SarZ is a bacterial transcriptional regulator of the helix-turn-helix type. Its site for the 86-residue minibinder examined here comprised a helix near the N-terminus, central helices with adjoining loops, and the C-terminal tail.

Target sequence: MPLADYLCFAIYSANLAFGKAYKPILDELGLTYTQYITIVALSEQDGQTVSGLGDKLFLESNTLTPILKKLEAMGYLTRQRAAADERQVIVRLTEQGQNLRRQAAEGKNLFQACGLSAEEFPAMQKSVVTLRDNLLKSLPPK

Starting binder sequence: SNLNEEEKLNLLMFLDHFRALFEEEDFSAEDLVQVGQSLIRQFRYFFGPLYSEEVLEEFQRRVEEAARNGEMNEEFFERLYERFSQ

Here is the predicted structure of the unmutated complex.
Amino acid sequence: MPLADYLCFAIYSANLAFGKAYKPILDELGLTYTQYITIVALSEQDGQTVSGLGDKLFLESNTLTPILKKLEAMGYLTRQRAAADERQVIVRLTEQGQNLRRQAAEGKNLFQACGLSAEEFPAMQKSVVTLRDNLLKSLPPK
Amino acid sequence: SNLNEEEKLNLLMFLDHFRALFEEEDFSAEDLVQVGQSLIRQFRYFFGPLYSEEVLEEFQRRVEEAARNGEMNEEFFERLYERFSQ
């Protein structure tokens, strides 16, 4: 089977292409991709624990915590220990972080560059999510 | 180890993900060690069945040393792939 027929490679190379396409947009915002999706996730549901946010982003807390520290230093979010459990850290967008999200939402996006119809885009997204979830379900428990 | 071609590709993609993360996020020295632990845990989780414990411990030692020395760079990840794709 040639490499071009490997589904895993198709997904991987599409992700690399997304990264390249997003870079000029993210450079204008002064963010890395991971920083950006962190802000998007918090804009959808504020006040998440670090572990809960990590689950949503498919990142371990050890990887996510340094990223959150940088975003906090940039003024886009705060991290506070939960009153009920000091072992949990709660993450919230600042007004500056919410403004950045709105600025990004009003700016250029990649929908047109994807070359997918209004019907194809959500169908492909759903298929990729189904693939991911099936693969993760096939792994042994942690 | 005798990884098949799909396993080698999966290892390459896994290591490239972390190489890109370390390049883009510009972690502090303290944070390199912390993220290096995440790399080790995920390697054990996804690839553990393919290797002996002795080989897994070697992976851990190499990552920990590179993190302490601030050497989590492209050359280090190339050497990891060469060693663990055998």

All structures and binding outcomes below were computed, and none was measured in an assay. Each design was made from and compared with the parent sequence, meaning the best binder up to that point.

For M13L in the binder's first helix and V35G in its second, predicted binding was lower. L13 kept methionine's contact with target Y12 but lost C8, while G35 gave up valine's packing on target T63. Either loss of nonpolar contact could have contributed.

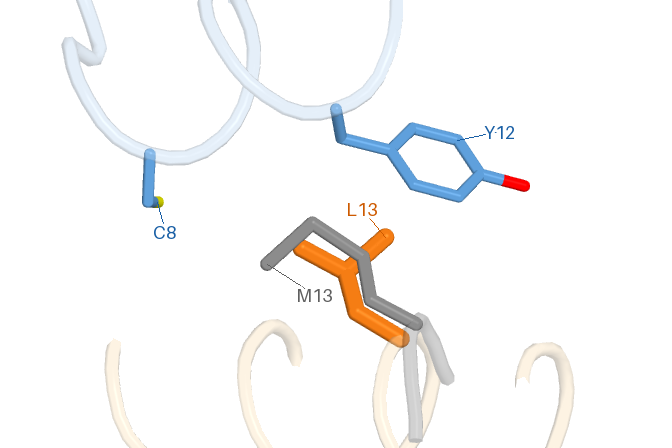
M13L is shown near target C8 and Y12, with the old side chain gray, the new one orange and target residues blue. Here and below, any dashes link polar atoms that lie close in one sampled model; the text goes by what most predictions agree on, which may be fewer bonds.

V35I was predicted to be highly unfavorable for binding. Valine had rested against target T63, and with isoleucine the binder could not be placed reliably. The site may have had no room for an extra methyl group.

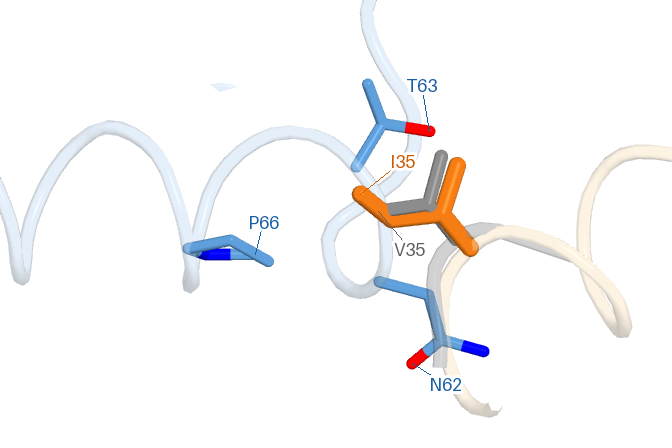
V35I is shown with target N62, T63 and P66.

The D31F variant was modelled as a far weaker binder than the parent sequence. In the second helix, D31 had packed on target P66 and formed a salt bridge with K69. Phenylalanine touched both but could not pair with the lysine's charge, a likely cost, and binder F27, Q34 and Q42 also lost packing.

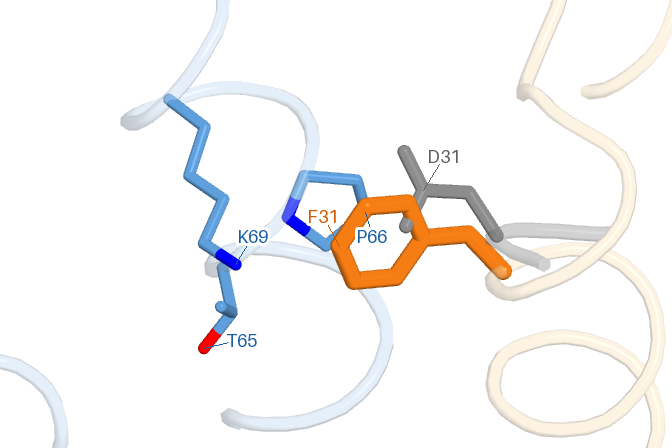
D31F is shown with target T65, P66 and K69.

Once M13E and D26P were introduced, the computed interaction weakened sharply, leaving no dependable complex. Glutamate brought a charge where methionine had lain against target C8 and Y12. Proline may also have distorted the binder's interhelical loop, where the D26 backbone had hydrogen-bonded to target K70.

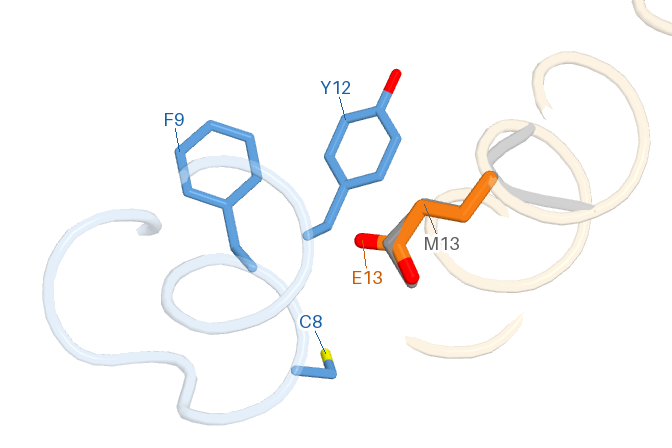
M13E is shown with target C8, F9 and Y12.

For D31V, predicted binding was much lower, and the binder's placement became uncertain. Valine, like phenylalanine, could not form the salt bridge to target K69. Similar results from a small and a large nonpolar residue suggested that the charge mattered.

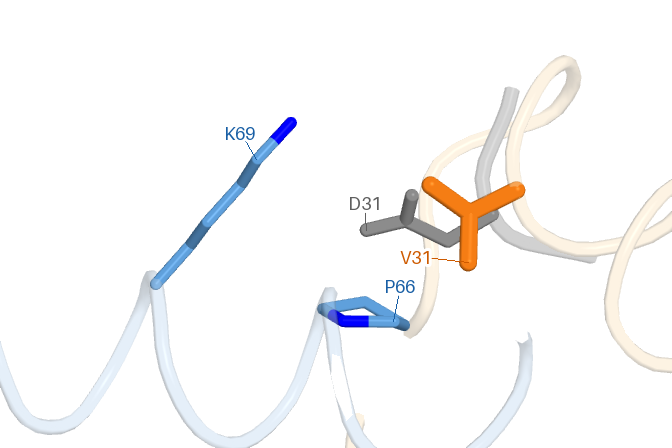
D31V is shown with target P66 and K69.

Together, E25Y and F46T were strongly unfavorable for predicted binding and gave no convincing complex. In the first helix, E25 had hydrogen-bonded to target T32 and packed on T32 and I67. In the second, F46 had leaned on target L139. A bulky ring at 25 or reduced hydrophobic surface at 46 could have been responsible.

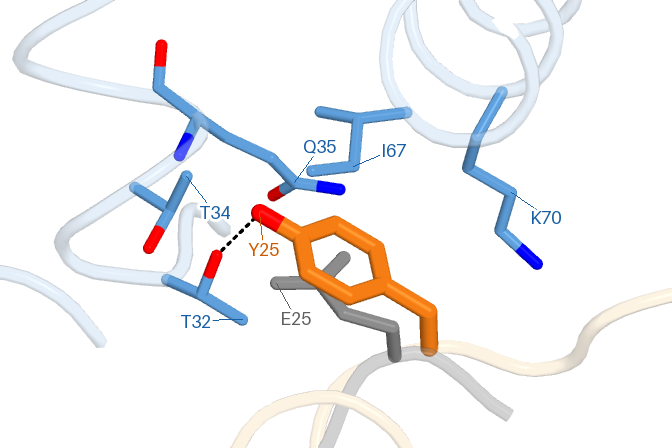
E25Y is shown with target T32, I67 and K70.

The S38N variant was a weaker predicted binder than the parent sequence. This second-helix serine had hydrogen-bonded to target E60 and T63, whereas asparagine bonded to T63 and merely packed on E60. Binder F27, Q34 and Q42 lost packing too, suggesting that the larger amide shifted the fit.

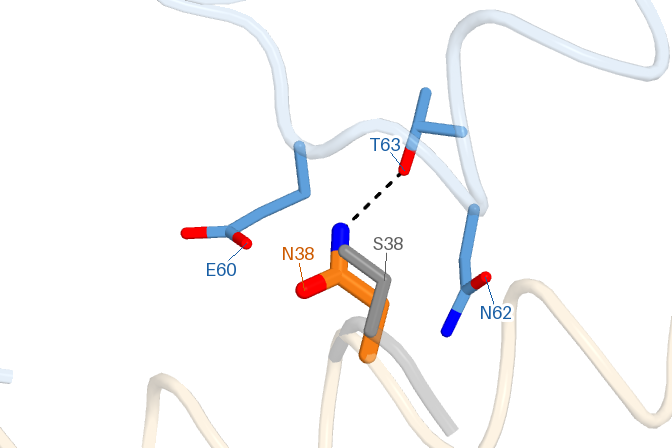
S38N is shown with target E60, N62 and T63.

With D16F and E25W in the first helix, the modelled interaction weakened greatly, and no reliable arrangement emerged. The original carboxylates had accepted hydrogen bonds from target Y12 and T32, respectively. Aromatic rings were probably poor substitutes, although their separate effects were unresolved.

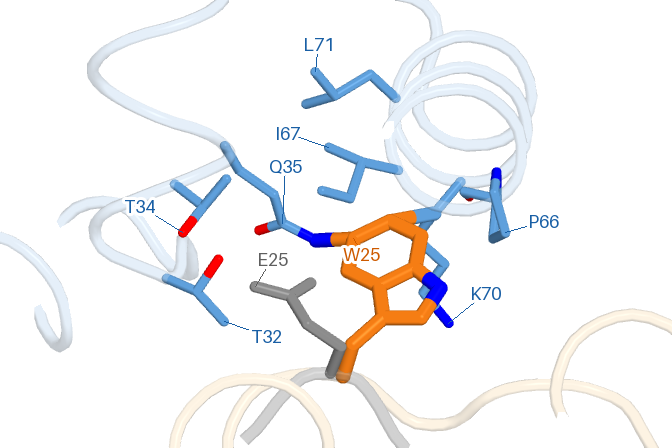
E25W is shown with target T32, I67 and K70.

For E25R with D26I, predicted binding fell steeply, and the binder had no well-defined position. Both acidic residues had bonded to target K70 through their backbones. Exchanging them for a cation and a hydrophobe plausibly made this segment less hospitable to the lysine.

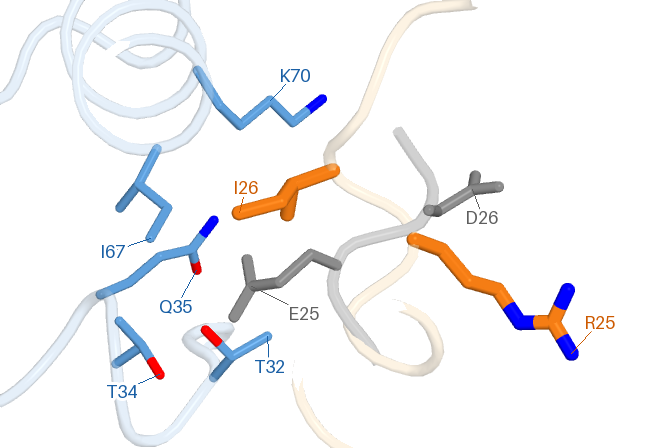
E25R and D26I are shown with target T32, I67 and K70.

The pairing of E25D and Y45W was computed to be very unfavorable, yielding no trustworthy complex. Aspartate kept the charge but may have been too short to reach target T32. In the second helix, tryptophan may have fitted poorly where Y45 had packed on target L139 and K142 and hydrogen-bonded to the P140 backbone.

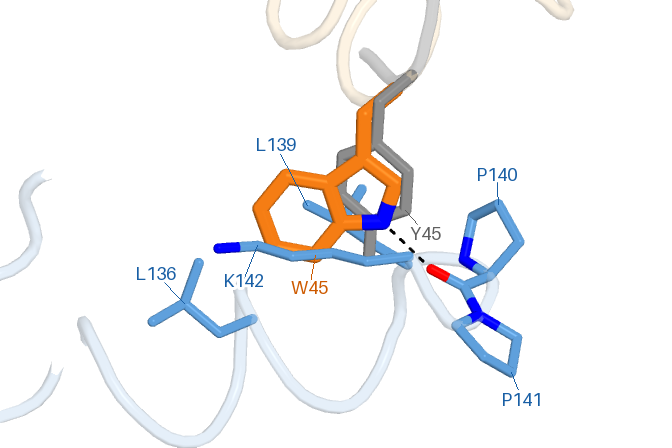
Y45W is shown with target L139, P140 and K142.

The L9E variant was expected to bind far more weakly than the parent sequence and could not be positioned with confidence. From the first helix, leucine had nestled against target Y6 and F9. Burying a carboxylate on those rings would probably have stripped away its water with little compensation.

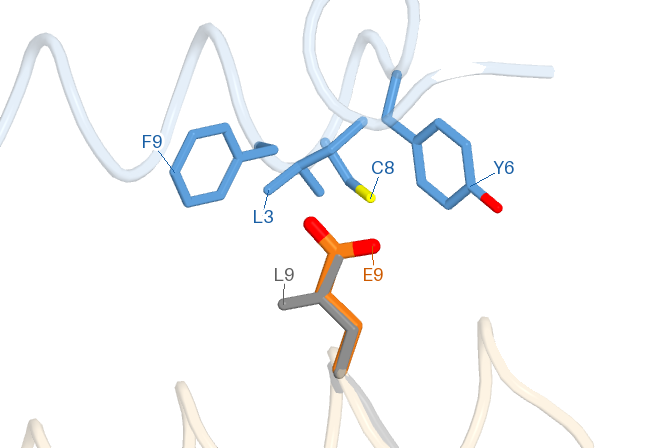
L9E, laid onto the parent sequence's pose, is shown with target L3, Y6, C8 and F9.

Once L12F and F18Y were introduced into the first helix, the predicted interaction strengthened, and this design became the parent sequence. Neither position had made steady contact before. F12 now grazed target Y12, Y18 still had no steady target partner, and binder S38 gained packing on target E60 and a hydrogen bond to the T63 backbone. The benefit may have been partly indirect and could not be assigned to either replacement.

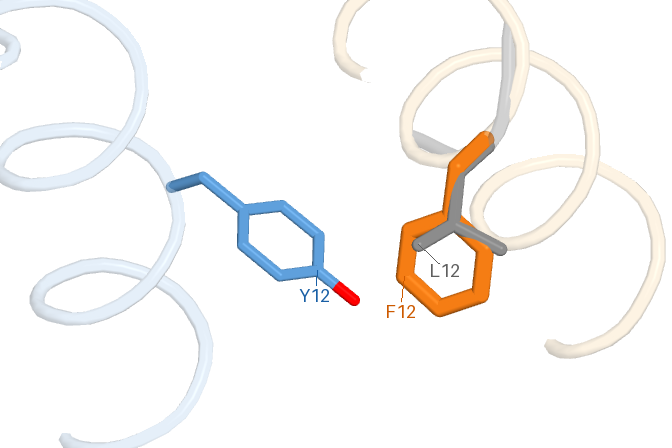
L12F is shown with target Y12.

For D16P, computed binding was far lower. The hydrogen bond to target Y12 disappeared, binder L9 lost contact with target F9, and binder S38 lost its bond to the target T63 backbone. Proline lacks an amide hydrogen and may have disturbed the first helix as well.

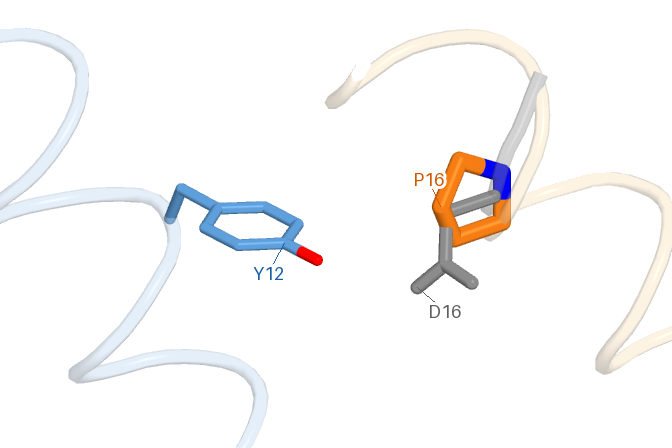
D16P is shown with target Y12.

Q42E, in the second helix, was favorable for predicted binding and was carried forward. Glutamine and glutamate both packed on target E60, so the contacts did not explain the gain, particularly as the replacement brought like charges together.

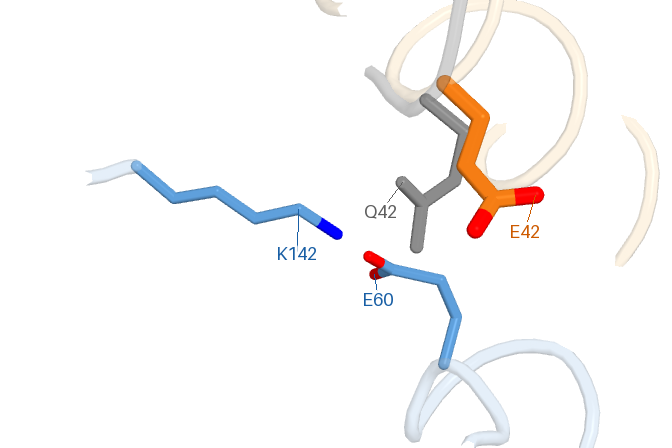
Q42E is shown with target E60 and K142.

The variant carrying D16I and V35T was a much weaker predicted binder than the parent sequence, with no credible bound structure. Isoleucine could not retain aspartate's hydrogen bond to target Y12. Threonine added a hydroxyl where valine had lightly brushed target N62, T63 and P66, perhaps leaving a polar group unsatisfied.

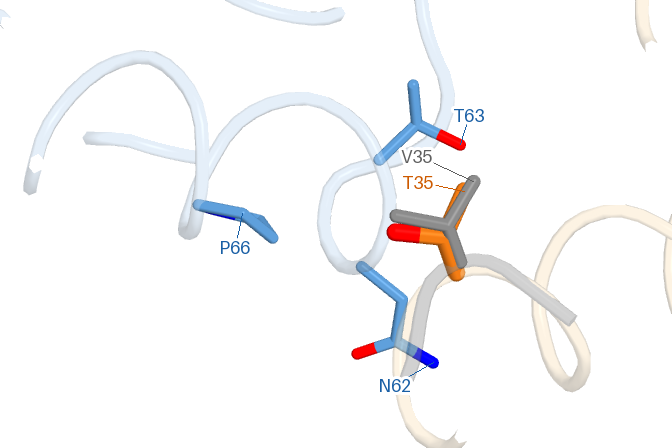
V35T is shown with target N62, T63 and P66.

After R41H was introduced into the second helix, the modelled interaction strengthened, giving a new parent sequence. Histidine exchanged arginine's salt bridge with target E60 for a hydrogen bond and added packing on target K142, which now formed a salt bridge with binder E42. Removing the long, positive arginine may have let that lysine approach.

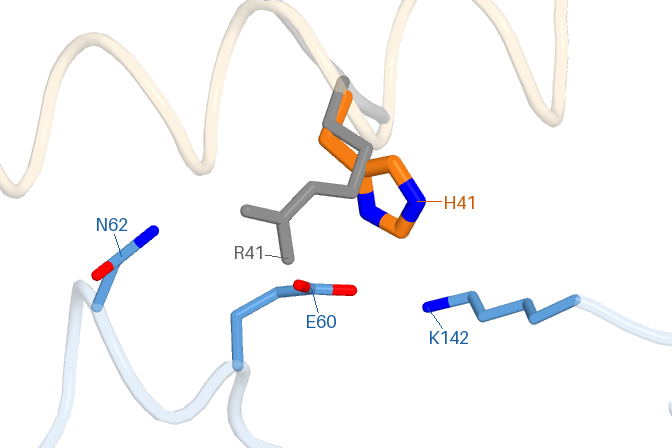
R41H is shown with target E60, N62 and K142.

For D26G, predicted binding held about steady, and the parent sequence was retained. Glycine preserved the loop's backbone hydrogen bond to target K70, which required no side chain. Binder M13 gained packing on target F9 and binder E25 a hydrogen bond to target T34, perhaps offsetting the loss of the salt bridge from binder E42 to target K142.

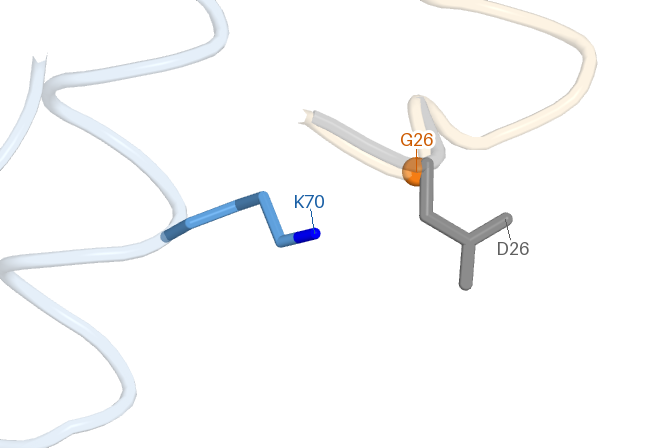
D26G is shown with target K70.

F27G was predicted to be severely unfavorable, and no reliable complex remained. This loop phenylalanine had packed against target P66 and I67. Glycine removed that hydrophobic contact and probably loosened the loop.

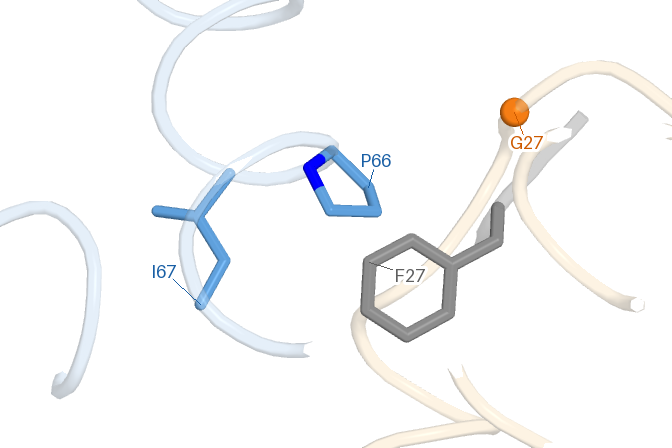
F27G is shown with target P66 and I67.

The variant combining D26G and Q34R was about equal to the parent sequence in predicted binding and was not carried forward. G26 again bonded to target K70. In the second helix, arginine kept glutamine's hydrogen bond to target N62 and its packing on N62 and P66, and also reached T65 without evident benefit.

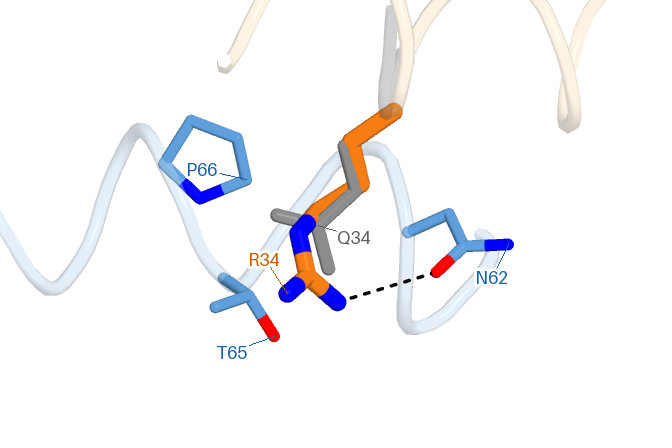
Q34R is shown with target N62, T65 and P66.

The best design overall carried L12F, F18Y, R41H and Q42E. It ranked far above the starting binder in predicted binding, and its interface was modelled with confidence.

Final binder sequence: SNLNEEEKLNLFMFLDHYRALFEEEDFSAEDLVQVGQSLIHEFRYFFGPLYSEEVLEEFQRRVEEAARNGEMNEEFFERLYERFSQ

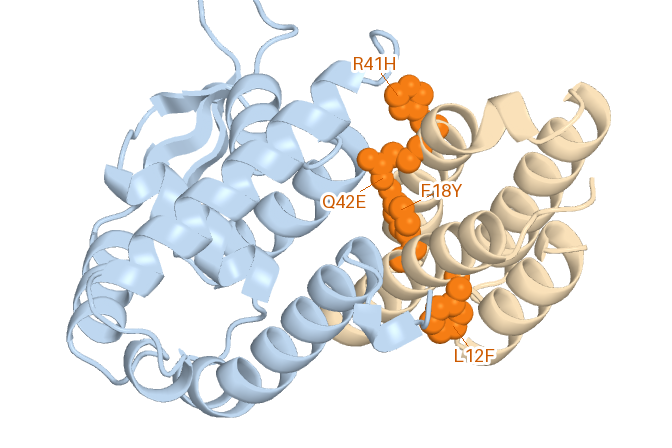
The final complex is shown with the target pale blue, the binder pale orange and the side chains that differ from the start as orange spheres.

Along the binder's first helix and loop, the predictions favored hydrophobic side chains at 9 and 13 against target Y6, C8, F9 and Y12, and at 27 against target P66 and I67. They favored aspartate at 16 and glutamate at 25 as hydrogen-bond partners for target Y12 and T32, along with the binder pair F12 and Y18. In the second helix, they favored an acid at 31 for target K69, valine at 35, a small hydroxyl at 38 for target E60 and T63, and H41 with E42 beside target E60 and K142. Binder Y45 and F46 supplied aromatic packing on the target's tail, although these residues, like M13 and E25, were never replaced alone.

Binder position 26 tolerated glycine, and 34 tolerated arginine alongside it. The predictions disfavored charge on the hydrophobic patches, nonpolar replacements for the acids at 16, 25 and 31, proline at 16, extra bulk at 35 or 38, and removal of the ring at 27.